Antibody substitutions against a DUF1840 protein

The target was a DUF1840 domain-containing protein from Legionellales.

Target sequence: MITFSSDAYENISYFSDVAKSLLSLMGHSGTVPGAFKAAEVPHALSSLQQGLGQDKNKTSPYPQDNDDESEPQIGLAKRAIPLINMLQAAIKKNCDVMWS

Starting antibody Fv, with heavy chain (HC) and light chain (LC) each numbered sequentially: VH: QVQLVQSGAEVKKPGSSVKVSCKASGGTFSRHYYGWVRQAPGQGLEWVGSVALRDEIWNYARKFQGRVTITADKSSNIAYMELTSLRFEDTAVYYCARYRRRTVKKGGKKESYFMAVWGQGTTVTVSS VL: QSALTQPPSASGSPGQSVTISCTGTYNYIGDNHFVSWYQQHAGKVPKLMIFEDSKRPSGVPDRFSGSKSGNTASLTVSGLQAEDEADYYCSSTRPGTTITVFGGGTKLTVL

All structures and changes in binding described here were predicted by computation, not measured.

1. Engineered into the starting design, HC Arg31→Lys loosened predicted binding. The arginine had grazed target Asp68 and Glu69, while the shorter lysine reached only Asp68. HC His32 gained a hydrogen bond to target Glu69, so the contacts did not readily explain the loss. The starting design remained the current lead.

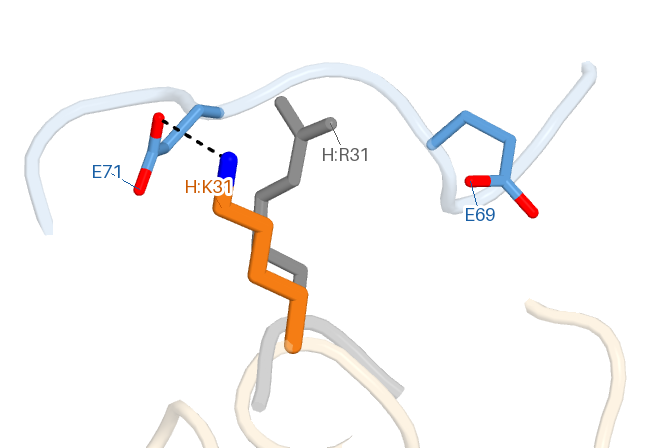
HC Arg31→Lys near target Glu69 and Glu71, with the old side chain gray, the new one orange and target residues blue. Only one of the repeated predictions is pictured each time, with dashes for its possible hydrogen bonds; only those that persist from model to model count as bonds in the text.

2. With HC Thr103→Tyr, the antibody was expected to bind much as before. In CDR-H3, threonine had skimmed the target loop from Pro63 to Asn66. The larger tyrosine rested against target Tyr62 and Pro63, and HC Arg100 gained a salt bridge to target Asp68. The added contacts brought no clear benefit, and threonine stayed.

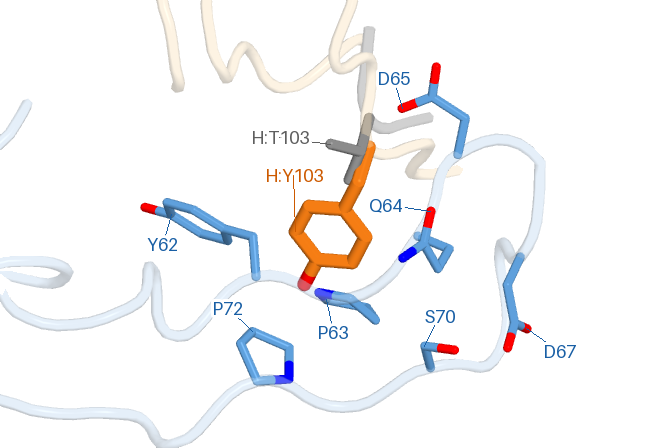
HC Thr103→Tyr beside target Tyr62, Pro63, Gln64 and Asp65.

3. Together, LC Arg94→Glu and LC Pro95→Asp pushed predicted binding upward. In CDR-L3, arginine had lain against target Tyr9 and formed a salt bridge with Glu10; glutamate instead hydrogen-bonded to target Tyr9 and Asn85. LC position 95 traded a backbone hydrogen bond to target Asn85 for a bond to target Tyr62. Carboxylates plausibly suited these hydroxyl and amide donors, though neither substitution could be credited alone. Both entered the current lead.

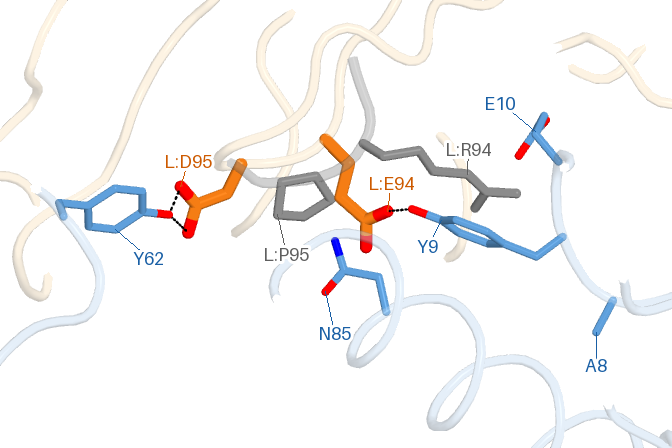
LC Arg94→Glu and Pro95→Asp with target Tyr9, Glu10, Tyr62 and Asn85.

4. Computed affinity following LC Ile99→Val turned out lower. Both side chains sat against target Tyr9 and Glu10, but valine, one carbon smaller, may have filled the space less snugly. Isoleucine was retained.

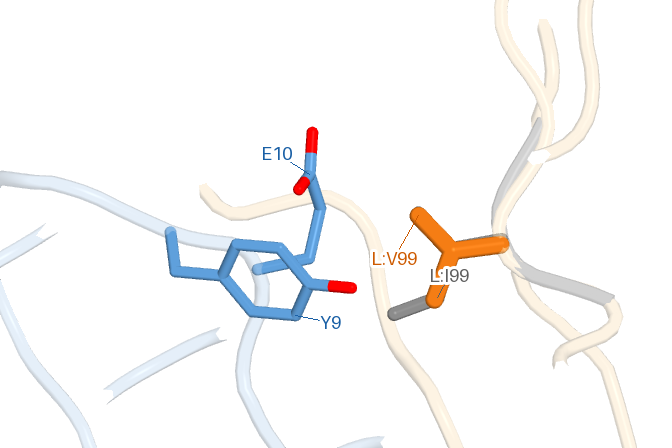
LC Ile99→Val beside target Tyr9 and Glu10.

5. The model estimated that HC Glu111→Ile greatly diminished binding. This CDR-H3 glutamate had leaned on target Tyr62 and formed a salt bridge with target Lys78. With isoleucine, the complex could not be placed reliably, so loss of the charge pair was only a likely cause. The current lead stood.

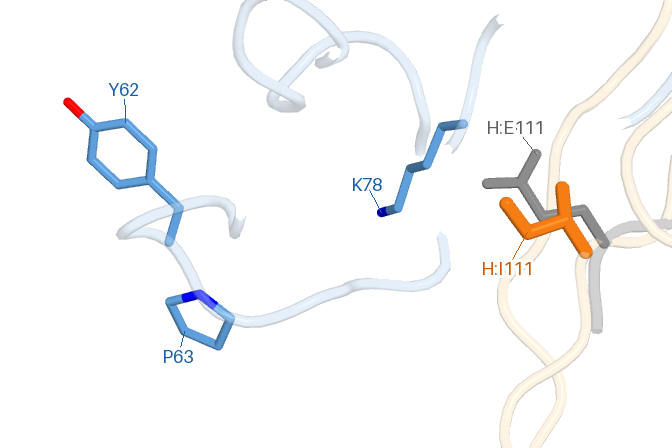
HC Glu111→Ile with target Tyr62, Pro63 and Lys78.

6. Built into the current lead, HC Tyr113→Leu tightened predicted binding. Tyrosine had hydrogen-bonded to target Lys78, whereas leucine made no lasting target contact. Elsewhere, HC Arg31 settled against target Glu69, HC Arg62 met target Ser6, and HC Arg54 exchanged contact with target Pro72 for a hydrogen bond to Asn66. The benefit may therefore have been indirect, through a shift in how the loops sat. Leucine was carried forward.

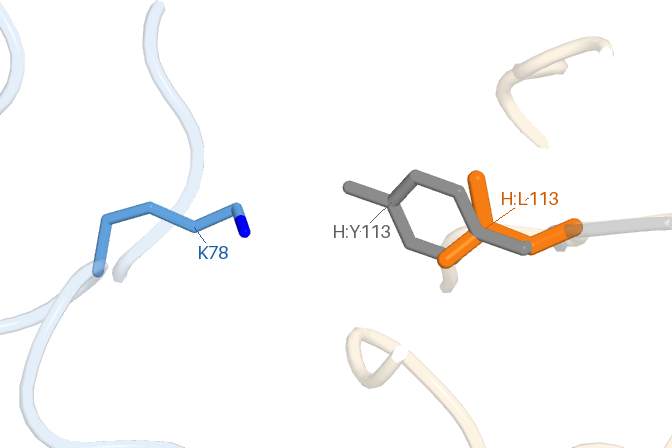
HC Tyr113→Leu near target Lys78.

7. With HC Asp55→Leu and LC Thr97→Pro, the antibody was expected to bind far less avidly. In CDR-H2, leucine still touched target Ile74 and Lys78 but lost aspartate's salt bridge to Lys78 and backbone hydrogen bond to Arg79. Proline only brushed target Pro82, where threonine had rested. The missing charge probably mattered, although the two effects could not be separated. Neither was kept.

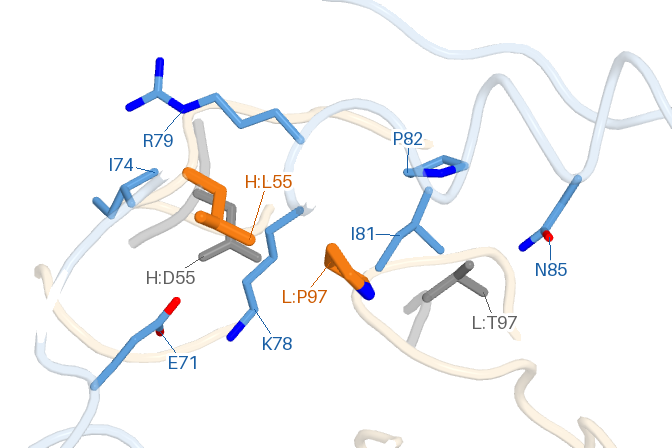
HC Asp55→Leu and LC Thr97→Pro with target Ile74, Lys78, Arg79 and Pro82.

8. HC Asn59→Thr moved modelled binding upward. This CDR-H2 asparagine had lightly touched target Asn11, Ile12 and Pro82; threonine grazed only Asn11. HC Arg62 gained packing against target Asp7 while losing packing against Ser6 and a backbone hydrogen bond to Glu10. These contacts gave no clear explanation. Threonine favors extended backbones and perhaps steadied its neighbors, HC Trp58 and Tyr60, which paired with a target strand. It joined the current lead.

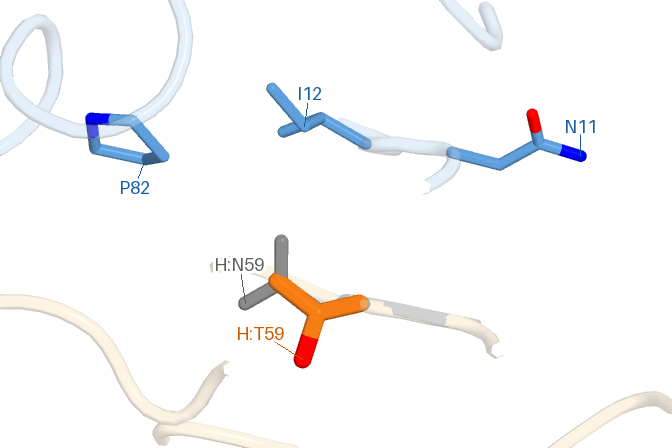
HC Asn59→Thr beside target Asn11, Ile12 and Pro82.

9. Predicted affinity following HC Arg100→Tyr and LC Glu94→Ile came out far lower. The arginine had formed a salt bridge with target Asp68, and the glutamate had hydrogen-bonded to target Tyr9 and Asn85. Neither replacement offered the same chemistry, but no dependable structure emerged, and the loss could not be assigned to either. Both were dropped.

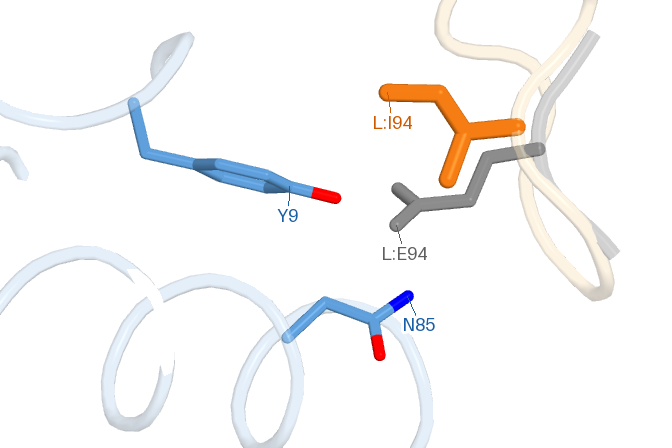
LC Glu94→Ile with target Tyr9 and Asn85.

10. By the model's estimate, HC Lys109→Ile left binding about the same. Isoleucine preserved lysine's contact with target Tyr62 but lost its hydrogen bond to the backbone of target Pro63. A hydrocarbon surface against the ring seemed sufficient here. The current lead kept lysine.

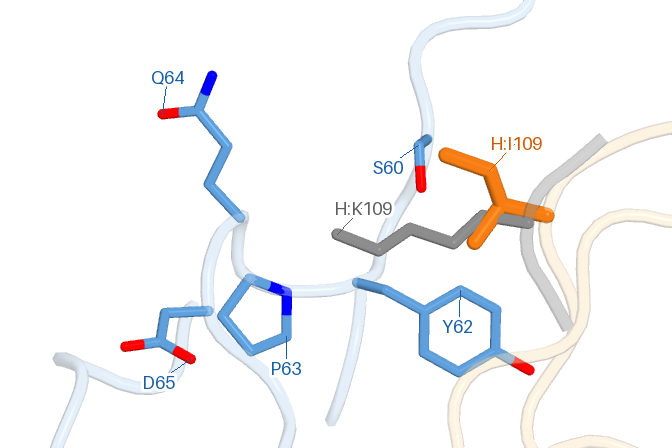
HC Lys109→Ile near target Ser60, Tyr62, Pro63 and Gln64.

11. Introduced together, HC Asp55→Gln and LC Glu94→Asp sharply loosened predicted binding. Glutamine stayed against target Ile74 but lost the bonds to Lys78 and Arg79. The shorter LC aspartate held target Tyr9 but no longer reached Asn85. As in round 7, a large loss accompanied removal of the HC Asp55 charge, again with a second substitution clouding the cause. The pair was set aside.

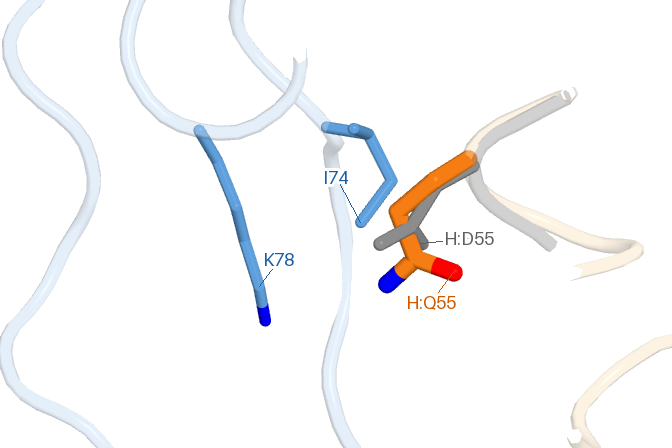
HC Asp55→Gln beside target Ile74 and Lys78.

12. With HC His32→Tyr and LC Asp95→Pro, the antibody was predicted to bind about as avidly as the current lead. In CDR-H1, tyrosine kept histidine's contact with target Asp68 and added a hydrogen bond to target Glu69, which also gained bonds from HC Thr28 and Arg31. Proline gave up the hydrogen bond to target Tyr62, and HC Arg101 lost its salt bridge to target Asp68. Gains and losses may have cancelled. Neither substitution was adopted.

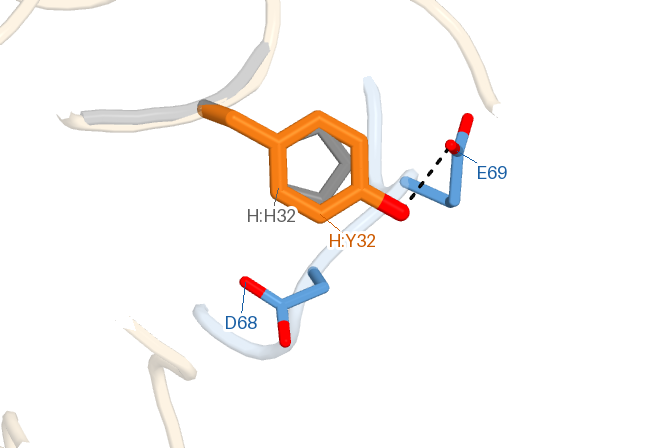
HC His32→Tyr with target Asp68 and Glu69.

13. HC Arg31→Lys with HC Glu111→Leu pushed computed binding downward. Arginine had bonded to the backbone of target Glu69 and paired with Glu71, while glutamate had engaged target Tyr62, Asn66 and Lys78. Neither replacement held a stable contact. This agreed with rounds 1 and 5, where each position was changed alone, and the current lead stood.

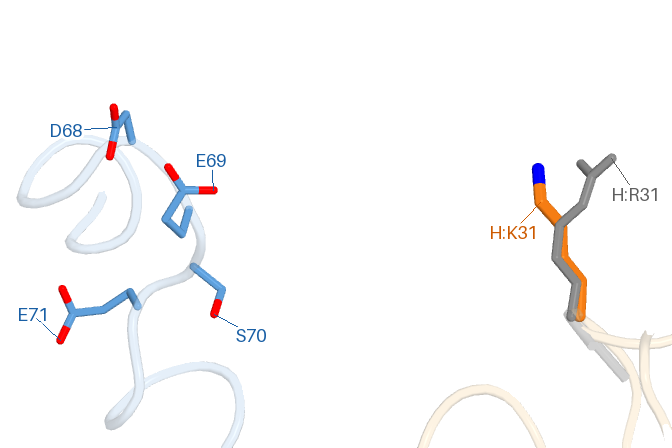
HC Arg31→Lys near target Asp68, Glu69, Ser70 and Glu71.

14. Modelled affinity after HC Arg54→Gly and HC Arg101→Tyr turned out lower. Glycine removed a positive charge close to target Lys78, but also the hydrogen bond to Asn66 and most contact with Ile74. Tyrosine lay against target Gln64 and Asn66, forfeiting arginine's salt bridge to Asp68 and hydrogen bonds along that loop. Any relief from repulsion was apparently outweighed, and both arginines stayed.

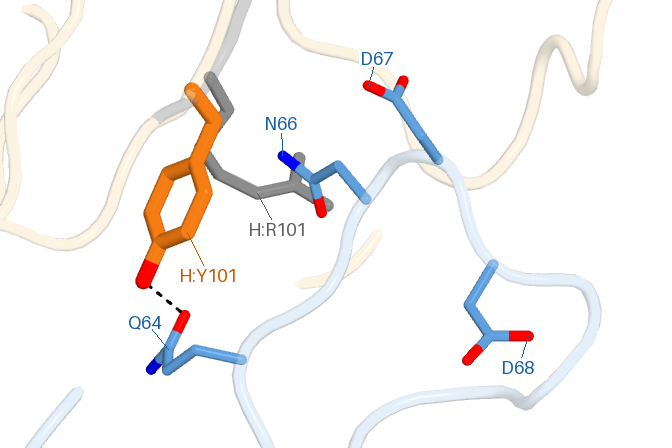
HC Arg101→Tyr with target Gln64, Asn66, Asp67 and Asp68.

15. The model estimated that HC Thr59→Asn with LC Asp95→Ser diminished binding. Serine kept the hydrogen bond to target Tyr62, and asparagine gained one to the backbone of target Asn11, while HC Lys109 lost its bond to target Pro63. Undoing round 8 could have explained the decline, though serine may have contributed. Neither was kept.

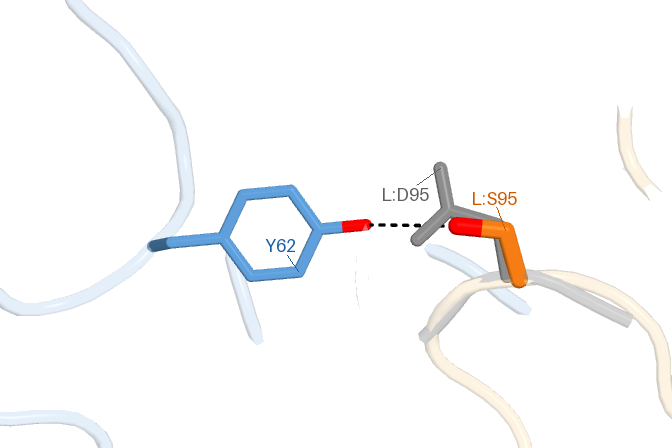
LC Asp95→Ser beside target Tyr62.

The best design was the lead from round 8, carrying HC Asn59→Thr, HC Tyr113→Leu, LC Arg94→Glu and LC Pro95→Asp. It was predicted to bind far better than the start, with a confidently modelled interface.

Final sequence: VH: QVQLVQSGAEVKKPGSSVKVSCKASGGTFSRHYYGWVRQAPGQGLEWVGSVALRDEIWTYARKFQGRVTITADKSSNIAYMELTSLRFEDTAVYYCARYRRRTVKKGGKKESLFMAVWGQGTTVTVSS VL: QSALTQPPSASGSPGQSVTISCTGTYNYIGDNHFVSWYQQHAGKVPKLMIFEDSKRPSGVPDRFSGSKSGNTASLTVSGLQAEDEADYYCSSTEDGTTITVFGGGTKLTVL

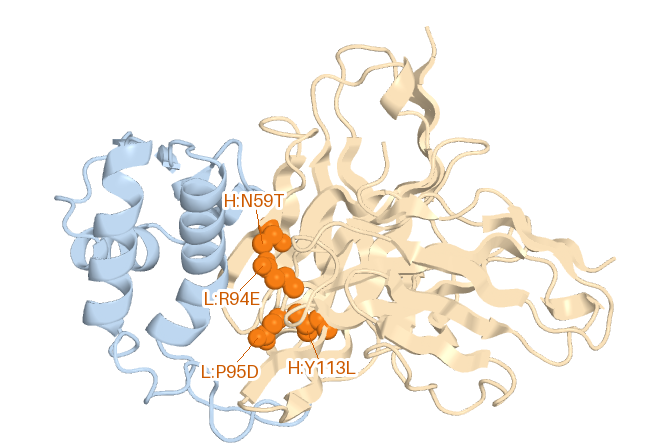
The final complex, with the target pale blue, the antibody pale orange and side chains differing from the start as orange spheres.

The predictions favored charges matched to each patch of the target. Acidic HC Asp55, Glu56 and Glu111 met target Lys78 and Arg79, while HC Arg31, Arg100 and Arg101 met the acidic target loop around Asp68 and Glu71. Bulky nonpolar side chains supplied packing: HC Ile57 against target Tyr14 and Pro82, HC Trp58 against target Met1 and Phe15, and LC Ile99 against target Tyr9. The backbones of HC Trp58 and Tyr60 paired with target Ser13 and Asn11, and HC Arg62 bridged to target Asp7.

The predictions also favored LC Glu94 with Asp95, facing target Tyr9, Asn85 and Tyr62, as well as HC Thr59 and Leu113, although those two hardly touched the target. They argued against a hydrophobic residue at HC 111, lysine at HC 31 and valine at LC 99. On the evidence of paired substitutions only, they also disfavored neutralizing HC Asp55, shortening or neutralizing LC Glu94, and replacing HC Arg100 or Arg101 with tyrosine.